A single tryptophan lies among the tyrosines and acidic side chains that line the binding site on the target, the 2''-aminoglycoside nucleotidyltransferase of Klebsiella pneumoniae. A 63-residue minibinder meets this site with a long N-terminal loop and three helices. All structures and effects described here are computed rather than measured, and real binding may differ.

Target sequence: MDTTQVTLIHKILAAADERNLPLWIGGGWAIDARLGRVTRKHDDIDLTFPGERRGELEAIVEMLGGRVMEELDYGFLAEIGDELLDCEPAWWADEAYEIAEAPQGSCPEAAEGVIAGRPVRCNSWEAIIWDYFYYADEVPPVDWPTKHIESYRLACTSLGAEKVEVLRAAFRSRYAA

Starting binder: VVRRRPAEERGSPRVDPAPVREAVERGDTPHLERLSENLAILEELVRALARGDEAYAAALARN

Computed backbone of the complex, before any changes:
Amino acid sequence: MDTTQVTLIHKILAAADERNLPLWIGGGWAIDARLGRVTRKHDDIDLTFPGERRGELEAIVEMLGGRVMEELDYGFLAEIGDELLDCEPAWWADEAYEIAEAPQGSCPEAAEGVIAGRPVRCNSWEAIIWDYFYYADEVPPVDWPTKHIESYRLACTSLGAEKVEVLRAAFRSRYAA
Amino acid sequence: VVRRRPAEERGSPRVDPAPVREAVERGDTPHLERLSENLAILEELVRALARGDEAYAAALARN
């Protein structure tokens, strides 16, 4: 089903490896990578990249026949063939790259996920879940597309209820005055 | 960093923190109370679905 996306992900990651450019799979593909199985169809491919090395990611996109389509509030959207890449920067913070305002450890150096048998770097469970908390501000949860509520449930189950509660409490402490 | 694409166009909810951050900075209590309520609703919805209580989850989703 998603053989085209899997092939594209591996091509992007191989090109990044040649440049010693770390990239992290994010979002829905990160959940699947961490679970070791494809759980649903994905409408785009989410990537996290070192913000100061954006030009290198853009060069990989162009090398693979794609282009930058749009600047987004948090990053940029690119297209390769019919596939959309949703690209968000992370910035070096002391000992690691971190997504802005995400829980520490958002971009683990080790390849902690697997896509079609190949190890991949991917954002942490905590960073994935943190985005759903922001999403709850943007869209009331009763109005979420089914894919997002199901993906959130899978991520929470995988991280574990106790850690999710600690994470939610941290989010509320930071943002709920 | 500014606004995210609409949810129906995204494969995942990668979201800009700026609206929440700005609400905190302004002391926008109604906004932050709504966020807290939405987080609570999210957890009730997930727990209902995990229990297999689809009727309750559907009722919660309607209001």
């Amino acid at each position: 089903m998603d053989t085209t996306q899997v092939t594209l992900i591996h091509k992007i990651l191989a090109a990044a490896d040649e440049r010693n450019l770390p990239l992290w799979i994010g979002g829905g593909w990160a959940i699947d990578a961490r679970l070791g199985r494809v759980t649903r169809k994905h409408d785009d491919i989410d990537l996290t990249f070192p913000g100061e090395r954006r030009g290198e990611l853009e060069a990989i996109v162009e090398m693979l026949g794609g282009r930058v389509m749009e600047e987004l509030d948090y990053g940029f959207l690119a297209e390769i063939g019919d596939e959309l890449l949703d690209c968000e920067p992370a910035w070096w913070a002391d000992e690691a790259y971190e997504i802005a305002e995400a829980p520490q450890g958002s971009c683990p150096e080790a390849a902690e996920g697997v896509i079609a048998g190949r190890p991949v770097r991917c954002n942490s469970w905590e960073a994935i879940i943190w985005d759903y908390f922001y999403y709850a501000d943007e869209v009331p949860p009763v109005d979420w597309p089914t894919k997002h509520i199901e993906s959130y449930r899978l991520a929470c189950t995988s991280l574990g209820a106790e850690k999710v509660e600690v994470l939610r409490a941290a989010f509320r402490s930071r943002y709920a005055a | 960093v500014v606004r995210r694409r609409p949810a129906e166009e995204r494969g995942s909810p990668r979201v800009d923190p700026a609206p929440v951050r700005e609400a905190v900075e302004r002391g926008d209590t109604p906004h932050l109370e709504r966020l807290s309520e939405n987080l609570a609703i999210l957890e009730e919805l997930v727990r209902a679905l995990a229990r297999g209580d689809e009727a309750y989850a559907a009722a919660l989703a309607r209001n």

Each round makes one mutation in the baseline, the best binder so far. Round 1 tests V2->S at a loop valine resting against target D73. The mutation is predicted to be tolerated and is not kept. Serine adds hydrogen bonds to D73, which may merely replace bonds to water.

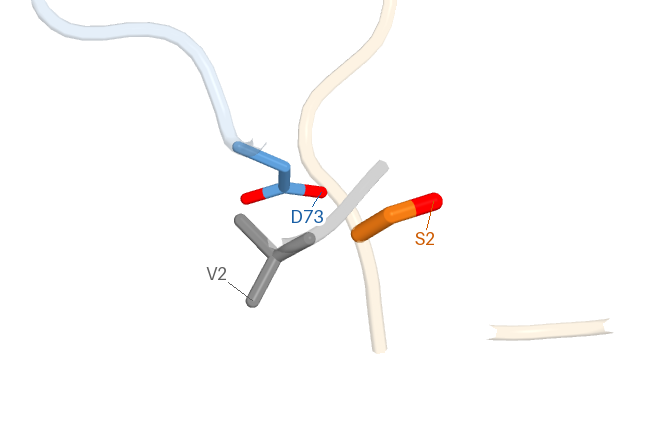
V2->S beside target D73, with the old side chain gray, the new one orange and the target's residues blue. Here and below, any dashes link polar atoms that lie close in one sampled model; the text follows the consensus of the predictions, so the two can differ.

Round 2 makes A18->R in helix 1, where alanine has no lasting target contact. The predicted effect is slightly positive, and the mutation enters the baseline. Arginine forms a salt bridge with target D73, plausibly offsetting repulsion between that aspartate and binder D16.

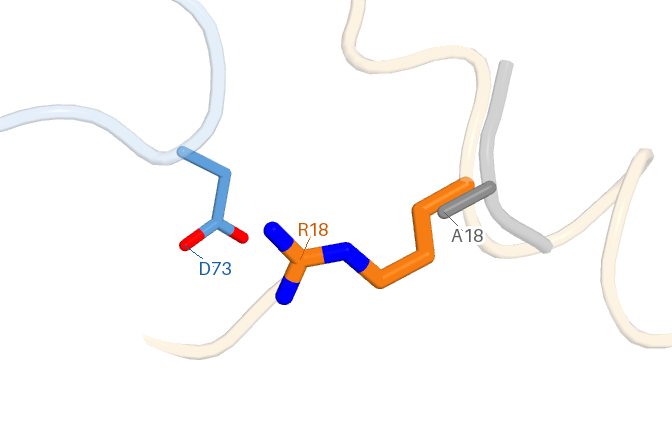
A18->R beside target D73.

In round 3, L49->Y replaces a helix 2 leucine touching target I149 and E150. This is expected to reduce affinity, so leucine stays. Tyrosine retains only I149, suggesting that its flat ring fits this surface less well.

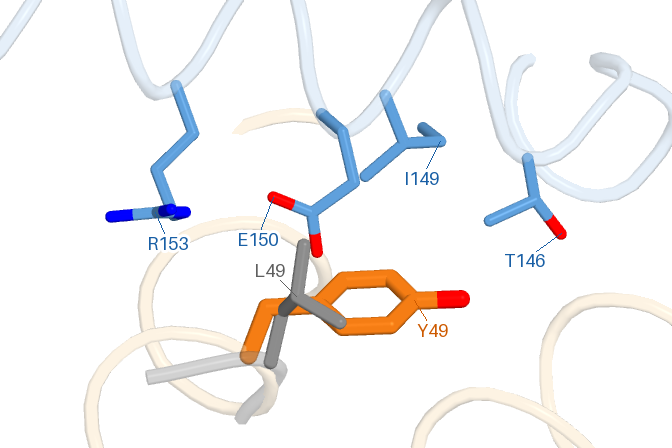
L49->Y with target I149, E150 and R153.

Round 4 introduces L42->W at a helix 2 leucine nestled among target P141, W144 and Y152. It is predicted to be severely damaging and is discarded. The binder can no longer be placed reliably, so new contacts are unknown; the indole may simply be too large.

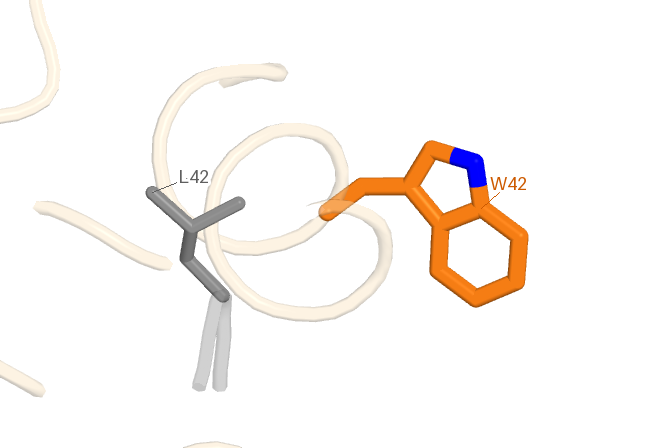
L42->W, with the old binder superimposed on the new pose.

Round 5 tests P17->N in helix 1, where proline lies against target Y134. The predicted effect is neutral, and the baseline stands. Asparagine keeps that contact and adds a hydrogen bond to Y134, apparently too small a gain to matter.

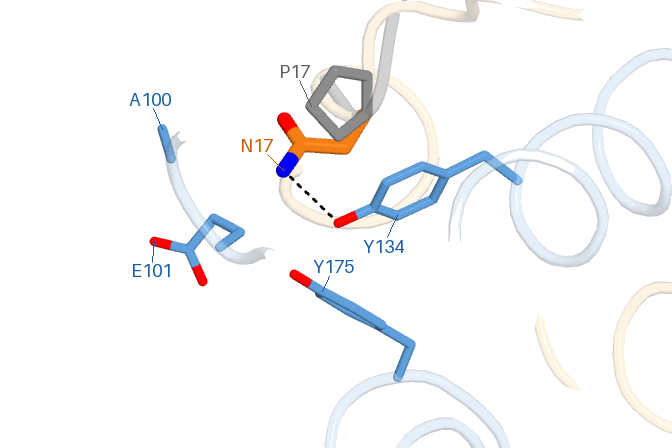
P17->N with target A100, E101 and Y134.

In round 6, E43->F replaces a helix 2 glutamate that hydrogen-bonds to target Y152 and pairs with target R168. The predicted effect is strongly negative, and glutamate is retained. Phenylalanine touches R168 but can make neither polar interaction. The salt bridge also lapses harmlessly in round 1, so the cost may come from losing both while placing a nonpolar ring among charges.

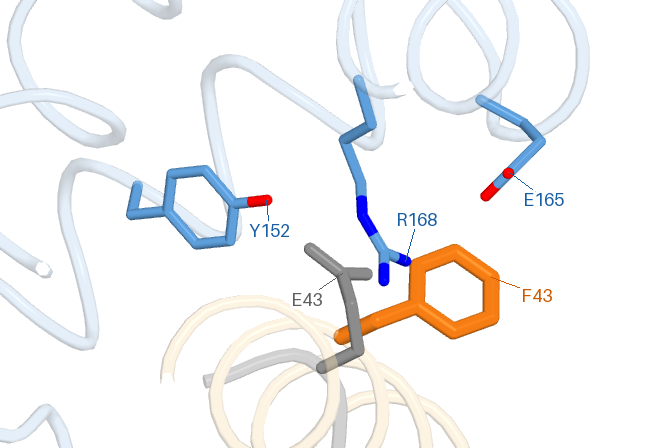
E43->F with target Y152, E165 and R168.

Round 7 makes V24->A, shortening a helix 1 side chain that contacts target Y175. Affinity is expected to change little, and valine stays. Alanine still reaches Y175, so the extra methyl groups seem dispensable.

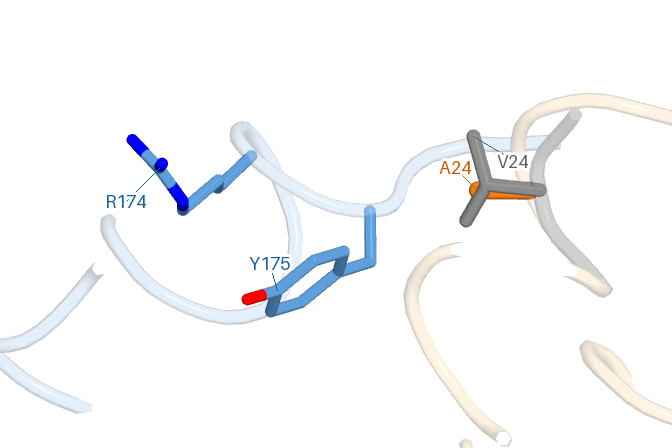
V24->A with target R174 and Y175.

Round 8 introduces P13->F at a loop proline lying against target Y132 and Y135. It is predicted to be tolerated and is not adopted. The ring keeps both tyrosines and adds target G27, I31, I128, D131 and H148. Binder R10 meanwhile loses its links to target E138 and K147, which may cancel the gain.

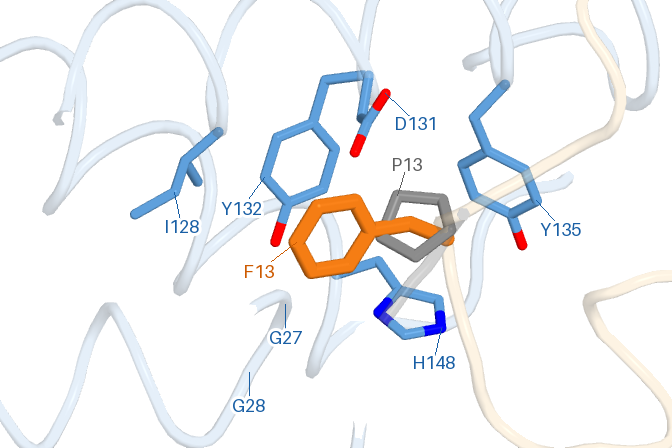
P13->F among target I128, D131, Y132, Y135 and H148.

In round 9, V46->W enlarges a helix 2 residue touching target Y152 and R153. With a neutral predicted effect, the baseline holds. Tryptophan keeps Y152 and trades R153 for target C156, A161 and V164, suggesting room for bulk but little reward.

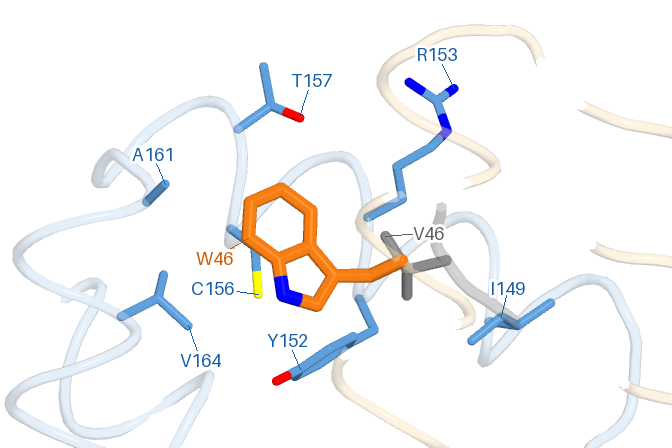
V46->W with target Y152, R153, C156, A161 and V164.

Round 10 tests V15->Y, where the loop valine meets target Y134, Y135 and E138. A slight reduction in affinity is expected, and the mutation is dropped. Tyrosine hydrogen-bonds to target D137 but leaves Y135, perhaps because it sits less snugly than the compact valine.

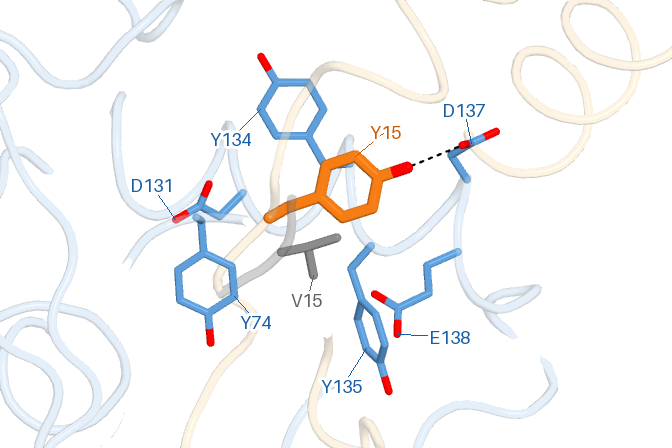
V15->Y with target Y134, Y135, D137 and E138.

Round 11 makes N38->L in helix 2, where asparagine touches target A136 and P141 and hydrogen-bonds to the A136 backbone. The mutation is predicted to be highly damaging and is rejected. Leucine keeps both neighbours and adds target P140, but it cannot form the hydrogen bond, probably leaving a backbone group covered and unpaired.

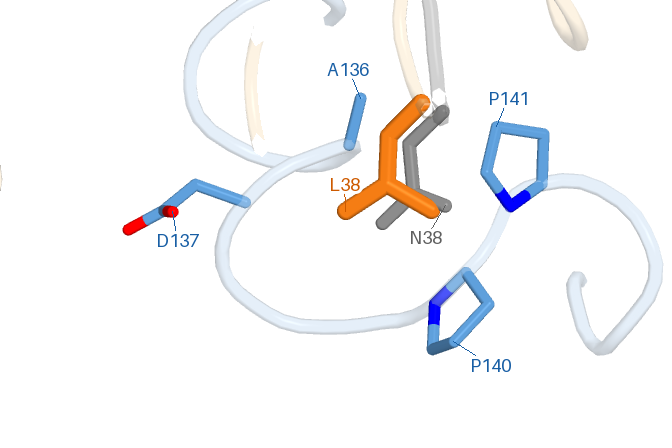
N38->L with target A136, P140 and P141.

In round 12, S12->N alters a loop serine that touches target G27 and hydrogen-bonds to target D46. The predicted effect is negative, so serine remains. Asparagine preserves both contacts and also bonds to target R40, yet binder G11 loses its bond to target D44. The longer side chain may displace the surrounding loop.

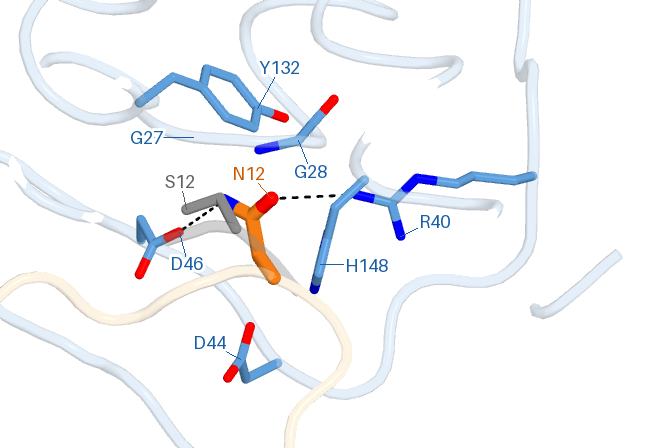
S12->N with target G27, R40, D44 and D46.

Round 13 introduces E8->Y at a loop residue with a backbone hydrogen bond to target K147. No appreciable change in affinity is expected, and the baseline is kept. Tyrosine instead lies against target Y135 and V139, while binder R10 switches partners, apparently an even exchange.

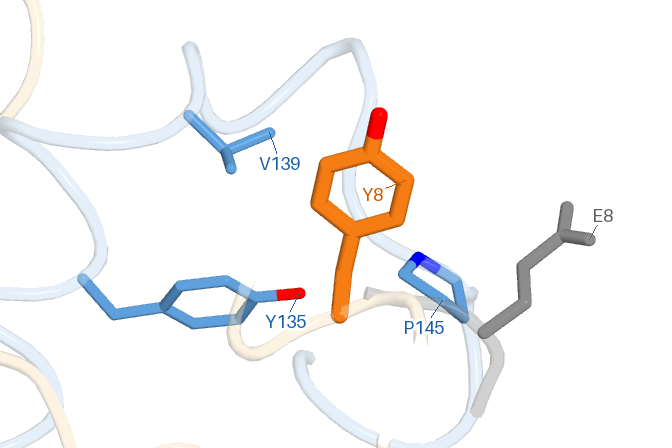
E8->Y with target Y135, V139 and P145, the old binder superimposed on the new pose.

Round 14 tests P17->K at the helix 1 proline contacting target Y134. The mutation is predicted to be advantageous and joins A18->R in the baseline. Lysine keeps Y134, forms a salt bridge with target E88 and hydrogen-bonds to the backbone of target A100. Since asparagine makes no difference here, reach and positive charge are likelier causes than the removal of proline.

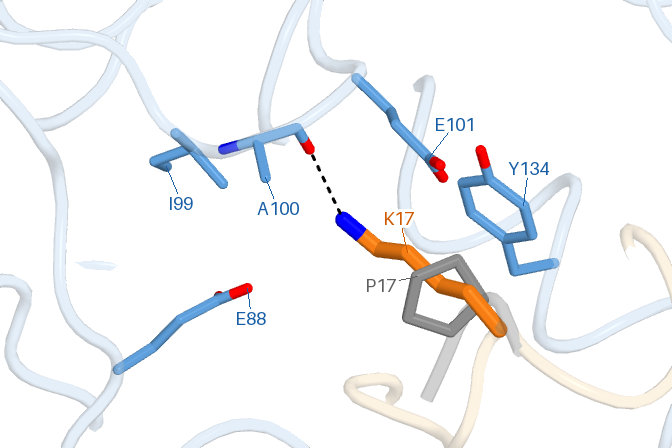
P17->K with target E88, A100 and Y134.

Round 15 repeats P13->F on this baseline, with proline still against target Y132 and Y135. The predicted effect is again neutral, and proline stays. The ring spreads over much the same surface, but binder S12 now loses its bond to target D46, so added packing again appears to come at a neighbour's expense.

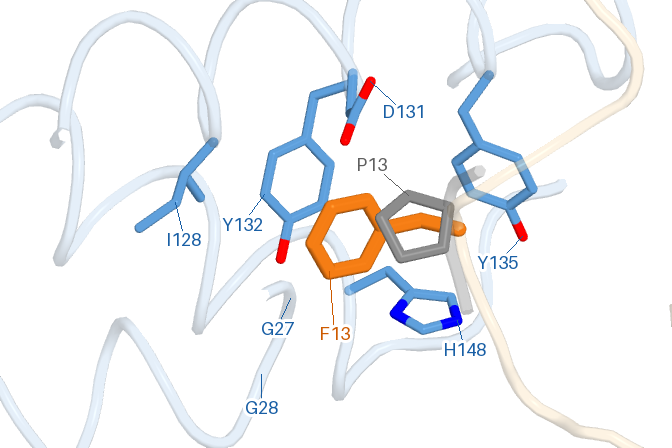
P13->F among target G27, I128, Y132, Y135 and H148.

In round 16, V2->R replaces the loop valine, now touching target L72 and D73. It is predicted to be tolerated, without being carried forward. Arginine pairs with target E70 and D73 and bonds to the backbone of target E71. As with serine, new polar contacts may count for little at a presumably mobile chain end.

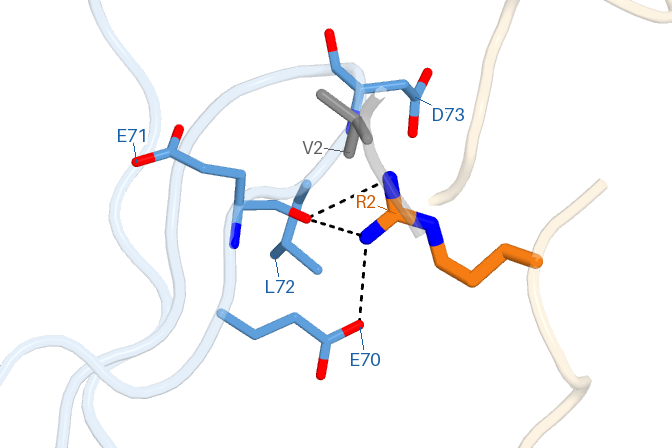
V2->R with target E70, E71, L72 and D73, the old binder superimposed on the new pose.

Round 17 makes V15->K at the loop valine beside target Y134, Y135 and E138. This is expected to reduce affinity and is set aside. Lysine forms salt bridges with target E88 and D131, but gives up Y135 and E138 as the binder shifts position. Together with the tyrosine result, this suggests that a short nonpolar side chain seats the loop best.

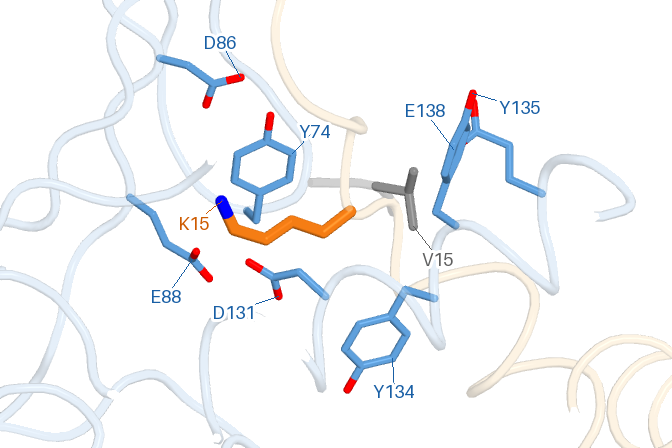
V15->K with target Y74, E88, D131 and Y134.

Round 18 introduces L32->R in helix 2, where leucine touches the target's terminal A176 and A177. The mutation is expected to enhance affinity and is adopted. Arginine keeps both contacts and hydrogen-bonds to the backbone of target Y175 and A176, while its own backbone bonds to that of A177. A long hydrogen-bond donor probably suits the carbonyl groups at this terminus.

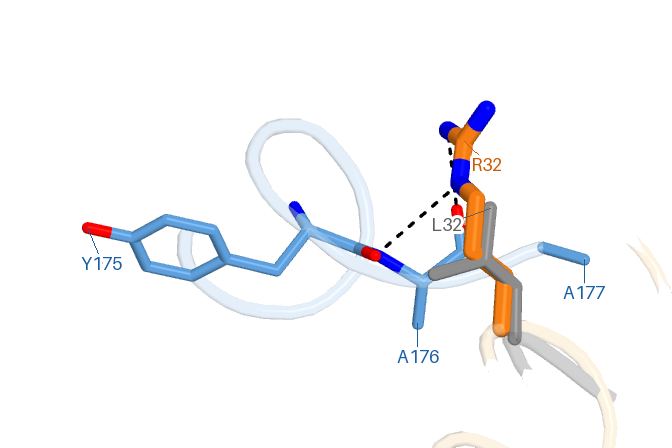
L32->R with target Y175, A176 and A177.

The best design overall is A18->R/P17->K/L32->R. Its interface is modelled with confidence, and the combined predicted effect relative to the start is strongly positive.

Final binder: VVRRRPAEERGSPRVDKRPVREAVERGDTPHRERLSENLAILEELVRALARGDEAYAAALARN

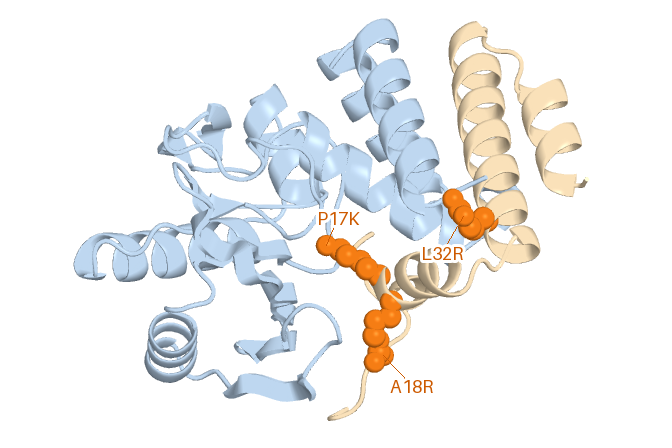
The final complex, with the target pale blue, the binder pale orange and the mutated side chains as orange spheres.

The predictions favor long, basic side chains on the binder's helices where they can reach acids or backbone carbonyls: K17 toward target E88, R32 toward the target's C-terminus and, more modestly, R18 toward target D73. Binder helix 2 appears to carry the interface, with N38 bonding to the backbone of target A136, a medium-sized aliphatic L42 against target W144, and an acidic E43 facing target R168. In the binder loop, the predictions prefer a small polar S12 and a compact nonpolar V15. Between them, binder R14 pairs with target D86 and E88, although no mutation tests its importance.

The changes to avoid are large aromatics at binder positions 42, 43 and 49, loss of hydrogen bonding at 38, and longer side chains at 12 and 15, even when they add polar contacts. Binder positions 2, 8, 13, 24 and 46 accept the substitutions tried without predicted benefit, so extra contacts alone are a poor guide to a better design.